Researcher: The target is a bacterial HicA family toxin from a type II toxin-antitoxin system. Its site combines helices and loops, and the binder is a nanobody.

Target sequence: MPKDFYPELSRLLREAGWGPVSGGKGSHEKWRHPDQAHALLVPRSKSRHTANGILKQAGLPKTF

Starting nanobody: EVQLVESGGGLVKPGGSLRLSCAASGFSVSMAYMAWFRQAPGKEREFVSAINVNGDIRYADSVKGRFTISRDNAKNSLYLQMNSLRAEDTAVYYCAATYVARSGGRISAKTVWGQGTLVTVSS

Modeller: The site includes the target's helical R11, L12, E15 and A16, and loop residues G59 to T63. Numbering is sequential along each chain, not by antibody convention. All structures and binding outcomes here are computed, not measured. Each round is compared with the reference, the best design so far.

Researcher: What does S108R in CDR3 do to complex formation?

Modeller: It is predicted to leave it about the same. Serine only grazes the target. Arginine forms a salt bridge with target E15 but sits near the positive R11, so attraction and repulsion may cancel. The start remains the reference.

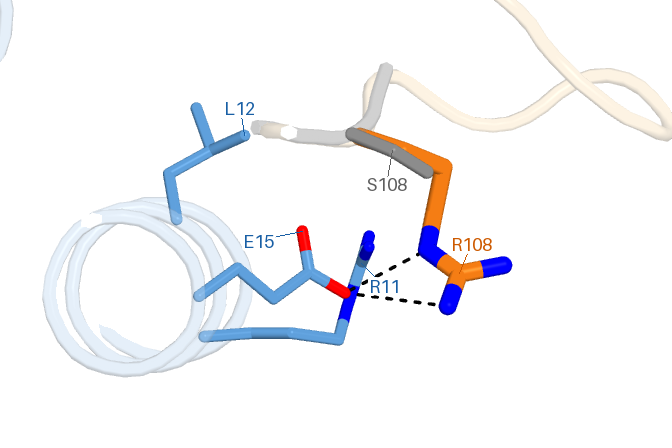
S108R, with the old side chain gray, the new one orange, and target R11, L12 and E15 blue. Here and below, any dashes link polar atoms that lie close in one sampled model; a bond that most other predictions lack is treated as absent in the text.

Researcher: Will A109G let the binder engage more strongly?

Modeller: No, less strongly, by prediction. This CDR3 alanine rests against target E15 and A16, and its backbone hydrogen-bonds to E15. The variant has no reliable pose, but losing the methyl group plausibly costs packing and loosens the loop.

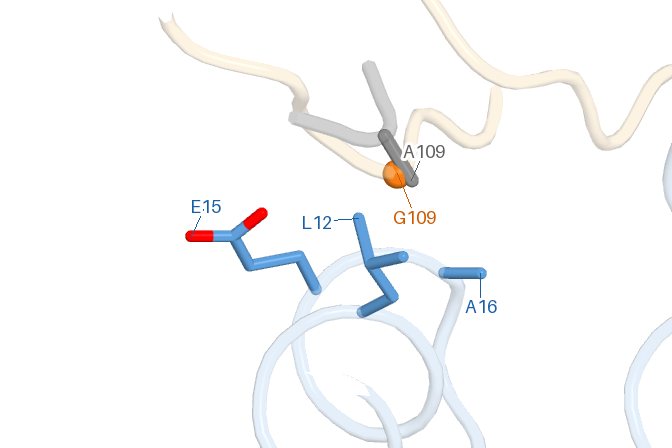
A109G beside target L12, E15 and A16.

Researcher: How is binding affected by T98L/A109V?

Modeller: Very negatively, in the prediction. Both original CDR3 residues lie against target A16. Bulkier replacements may crowd that helix, though their placement is uncertain and neither can be blamed alone.

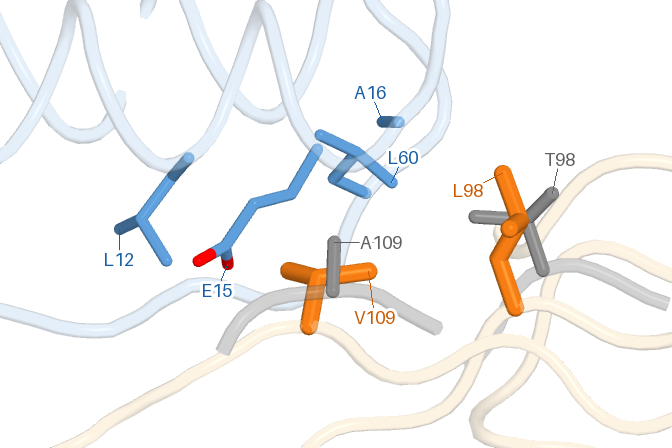
T98L/A109V with target L12, E15, A16 and L60.

Researcher: Is A109N better, worse or a tie?

Modeller: Predicted to be far worse. No dependable structure emerges, but a larger, polar amide may fit poorly where alanine's methyl meets target E15 and A16.

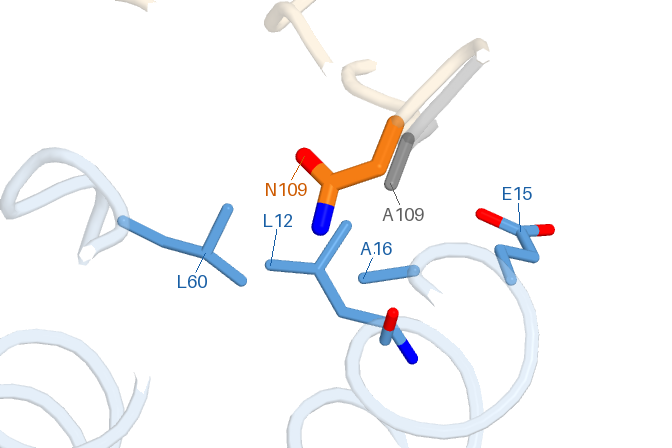
A109N laid onto the earlier pose, near target L12, E15, A16 and L60.

Researcher: Is the A109L version a better binder than the reference?

Modeller: No, it is predicted to be much poorer. Its contacts are unresolved, but since nonpolar leucine fares as badly as asparagine, limited room beside the target helix seems likelier than polarity alone.

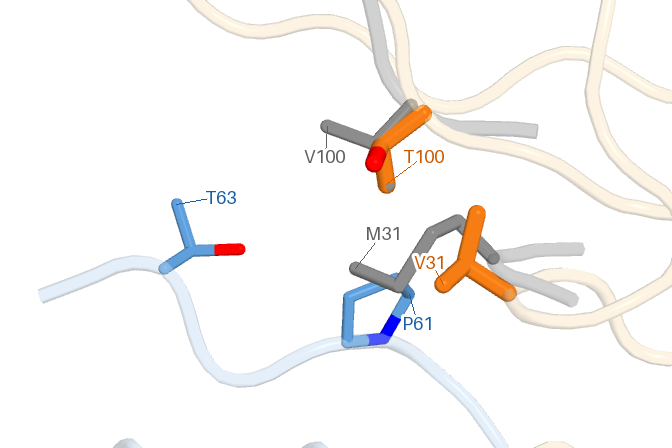
A109L among target L12, E15, A16, L60 and P61.

Researcher: What does M31V/V100T do to complex formation?

Modeller: It is predicted to be disfavoured. Binder M31 in CDR1 and V100 in CDR3 both touch target P61, and V100 also meets target T63. Shortening one and making the other polar may weaken the nonpolar cover over the proline, though no firm pose confirms this.

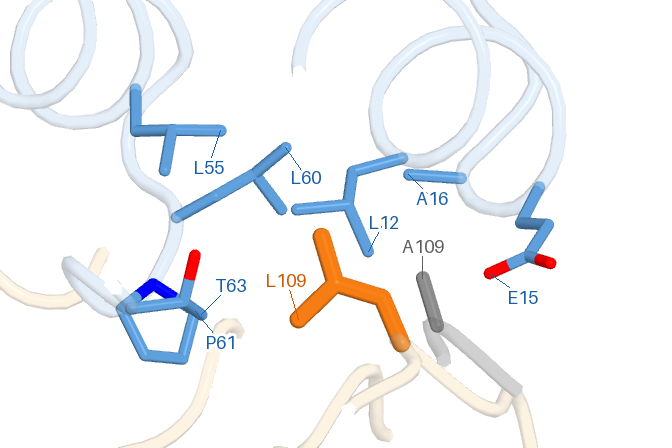
A109L among target L12, E15, A16, L60 and P61.

Researcher: Will I107L/S108N strengthen engagement?

Modeller: No, it should engage about as strongly, by prediction. In CDR3, leucine keeps isoleucine's packing against target L12 and F64 and its backbone hydrogen bond to R11, adding one to E8 and contact with T63. Asparagine hydrogen-bonds to target E15. The extra contacts bring no evident gain, so the reference stays.

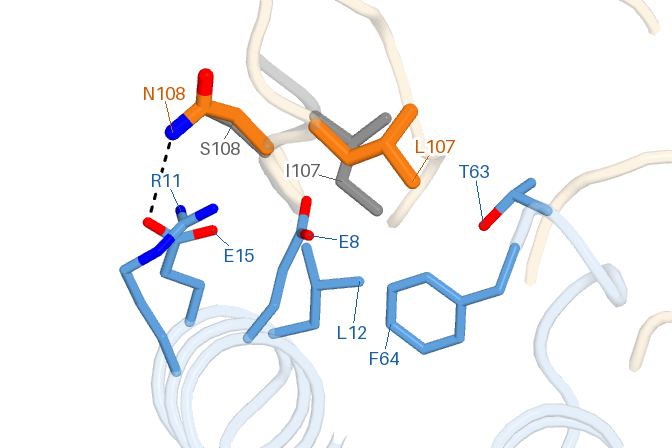
I107L/S108N with target E8, R11, L12, E15, T63 and F64.

Researcher: How does Y99F/S108K affect binding?

Modeller: Negatively, as modelled. Binder Y99 in CDR3 has no steady target contact, and S108 hardly any. With no trustworthy pose for the variant, the contacts don't explain the loss.

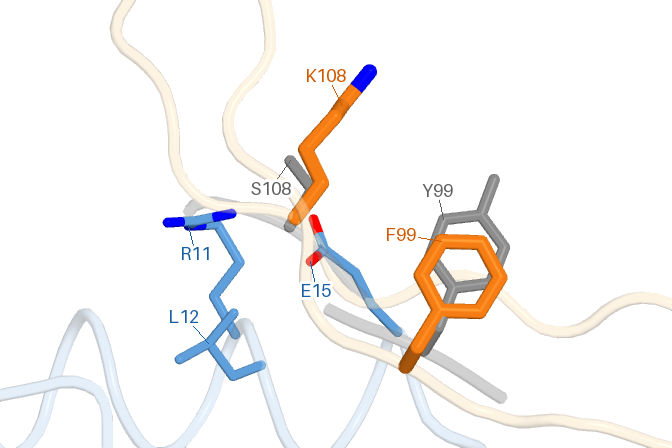
Y99F/S108K with target R11, L12 and E15.

Researcher: Better, worse or tie for R102F/R106K?

Modeller: Far worse, by prediction. In CDR3, R102 hydrogen-bonds to the backbone of target T63, while R106 lies against target R11 despite their like charges. The new geometry is uncertain, but phenylalanine's side chain cannot donate that bond, and lysine retains the positive charge.

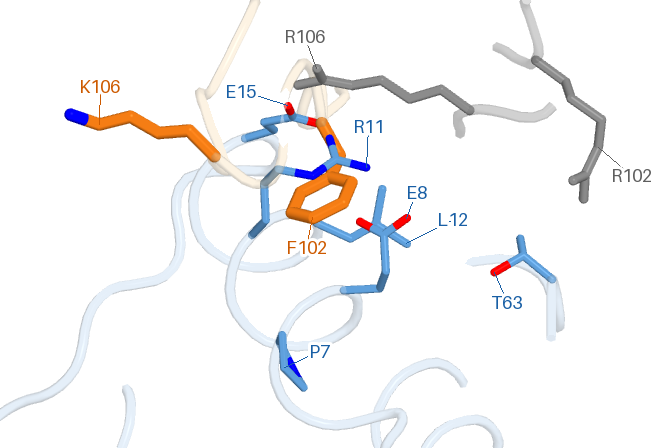
R102F/R106K laid onto the earlier pose, with target E8, R11, E15 and T63.

Researcher: Does T98M/R106Y make a better binder?

Modeller: No, a much poorer one is predicted, without a credible pose. Methionine may be too long for threonine's place against target A16. Tyrosine removes a like charge beside target R11, but this pairing hides its individual effect.

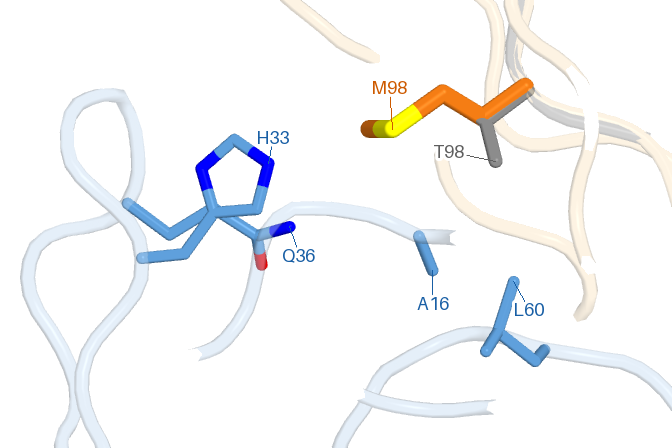
T98M laid onto the earlier pose, with target A16, H33, Q36 and L60.

Researcher: What does S108K alone do to complex formation?

Modeller: It is predicted to be disfavoured, so the earlier loss with Y99F needn't involve the phenylalanine. Lysine cannot be placed reliably. Target R11 might repel it, but arginine ties here, so charge alone is no explanation.

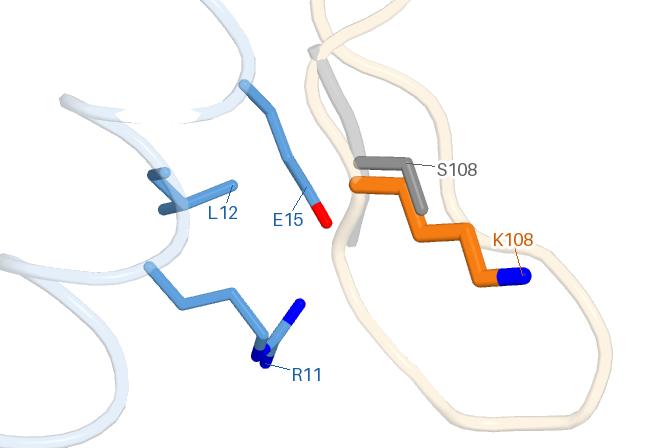
S108K beside target R11, L12 and E15.

Researcher: Will R102G/R106K engage the target more strongly?

Modeller: No, weaker engagement is predicted, with no settled pose. Glycine removes the side chain that bonds to target T63, which may matter, though the lysine's share is unknown. The reference is still the start.

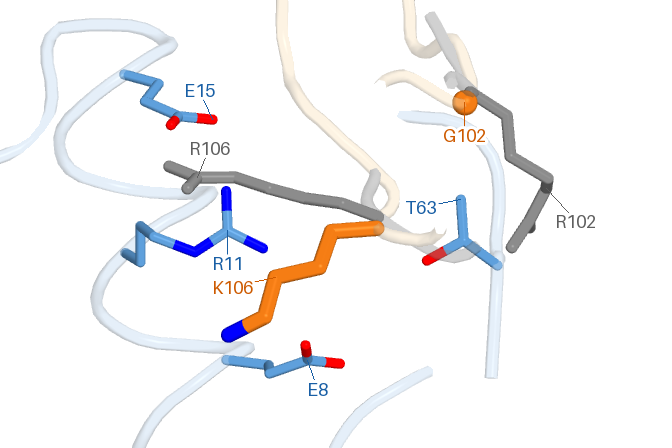
R102G/R106K with target E8, R11, E15 and T63.

Researcher: How is binding affected by S28T/N52D?

Modeller: Positively, in the prediction, and both changes enter the reference. Position 28 in CDR1 makes no lasting target contact either way. In CDR2, aspartate sits against target G59 just as asparagine does. The contacts don't reveal which change helps, or why.

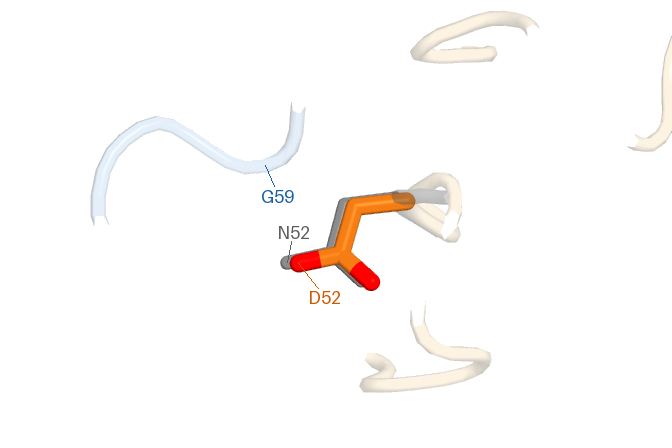
N52D beside target G59.

Researcher: How would you tag D52Q/R102A: better, worse or tie?

Modeller: Predicted far worse. Glutamine lengthens and neutralises the side chain beside target G59, and alanine cannot reproduce arginine's bond to target T63. Either could hurt, and the variant's arrangement is unclear.

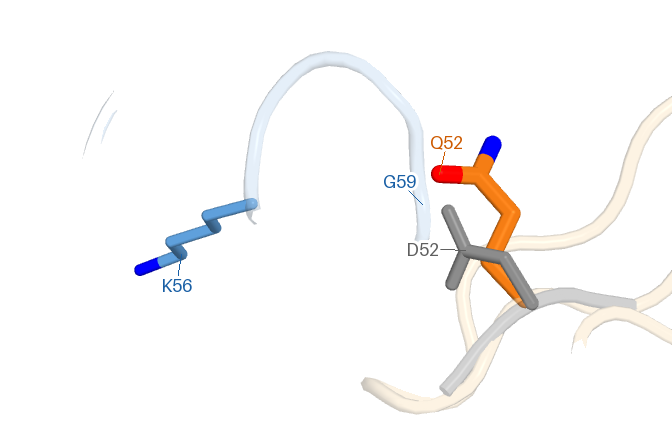
D52Q laid onto the earlier pose, with target K56 and G59.

Researcher: Is R106Y/T111N a better binder than the reference?

Modeller: Yes, it is predicted to be better, and both CDR3 changes carry forward. Tyrosine keeps the packing against target R11 and replaces a like-charge pairing with a hydrogen bond. Asparagine bonds to the backbone of target E15, which threonine only brushes. Either or both may help, and methionine now looks the likelier problem in T98M/R106Y.

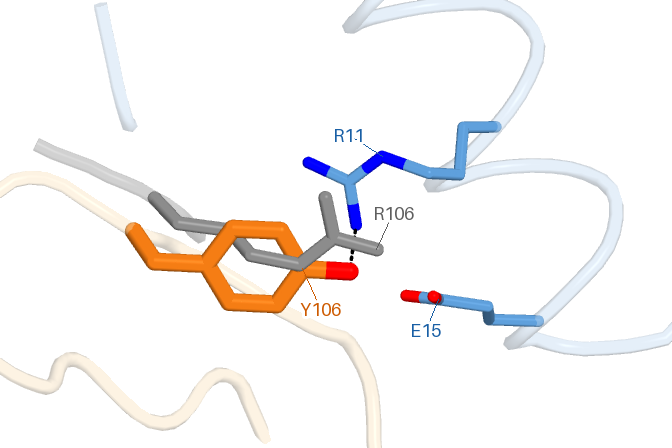
R106Y with target R11 and E15.

Researcher: What does V53I/A109L do to complex formation?

Modeller: It is predicted to be strongly disfavoured. Binder V53 in CDR2 shares a backbone hydrogen bond with target G59 and nestles against G59, L60 and P61. The new contacts are uncertain. A109L alone already gives a large loss, so this says little about isoleucine.

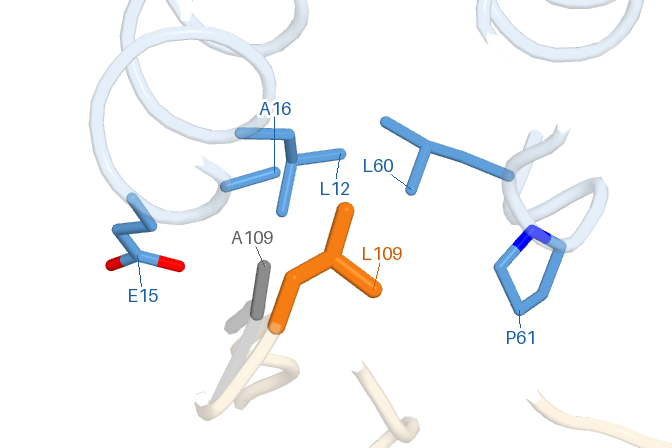
A109L with target L12, E15, A16, L60 and P61.

Researcher: Will V100I let the binder engage more strongly?

Modeller: Yes, more strongly, as modelled, and it joins the reference. Both valine and isoleucine touch target P61. The extra carbon may cover the proline ring more fully, although no new contact appears.

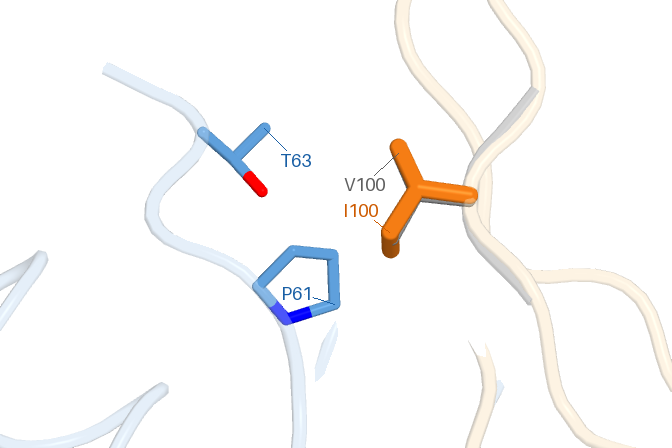
V100I beside target P61 and T63.

Researcher: How does A109M/N111T affect binding?

Modeller: Negatively, by prediction. Methionine keeps alanine's contacts and also reaches target L12, L60 and P61, while threonine gives up the bond to target E15's backbone. Elsewhere, binder I100 gains contact with target T63, but binder M31 loses target P61 and binder R102 loses its hydrogen bond. Methionine may fit only by shifting the interface, though the reversion could also account for the loss.

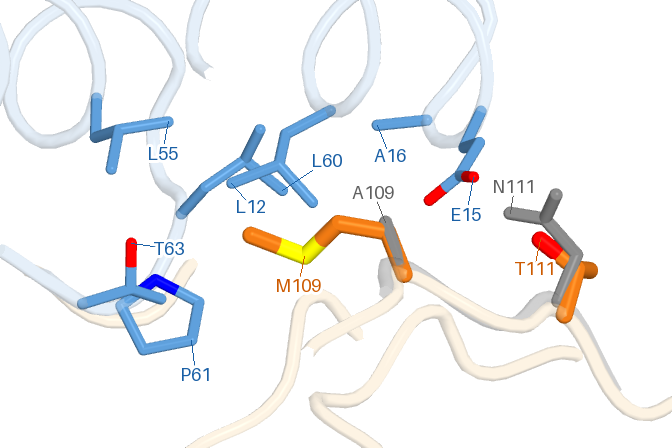
A109M/N111T with target L12, E15, A16, L60, P61 and T63.

Researcher: Better, worse or tie for T98L/Y99F?

Modeller: Far worse, as computed. Leucine touches target A16 and L60, as threonine does, and position 99 still makes no steady contact, so the contacts leave this unexplained. Every variant enlarging position 98 fares badly, suggesting tight space, but each carries a second change.

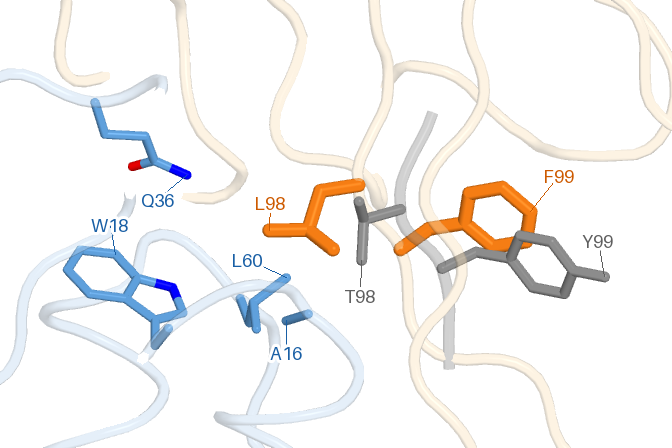
T98L/Y99F with target A16, W18, Q36 and L60.

Researcher: Which design is best overall?

Modeller: The one carrying S28T/N52D/V100I/R106Y/T111N. It is predicted to be far better than the start, with moderate confidence in its interface.

Final sequence: EVQLVESGGGLVKPGGSLRLSCAASGFTVSMAYMAWFRQAPGKEREFVSAIDVNGDIRYADSVKGRFTISRDNAKNSLYLQMNSLRAEDTAVYYCAATYIARSGGYISAKNVWGQGTLVTVSS

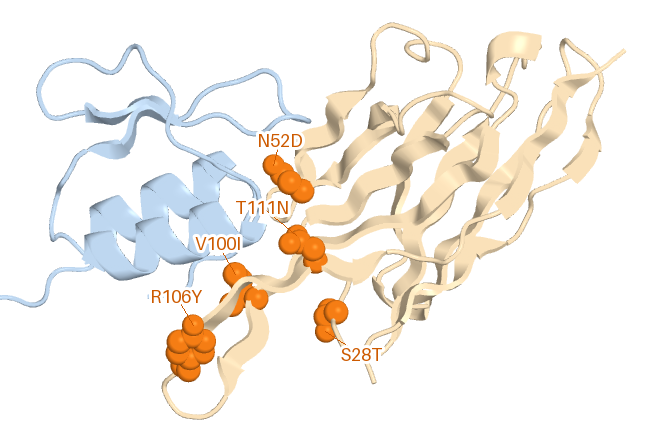
The whole final complex, with the target pale blue, the binder pale orange, and side chains that differ from the start as orange spheres.

Researcher: What does this target want from a binder?

Modeller: The predictions favour CDR3 lying close along the target helix from R11 to A16. That means alanine at binder position 109, compact threonine at 98, and isoleucine or leucine at 107 against target L12. Neutral hydrogen-bonding side chains, Y106 and N111, are favoured as a pair facing target R11 and E15.

Around target P61, they favour nonpolar packing from binder M31, V53 and I100, with D52 beside target G59. Binder V53, N54 and R102 hydrogen-bond to the target backbone at G59, K56 and T63 respectively. Binder Y33 and F37 touch target Q36 and D35, though neither is varied.

The predictions argue against glycine or larger residues at 109, and against lysine at 108. Enlarging 98 or replacing R102 also looks unfavourable, although that evidence comes only from paired changes.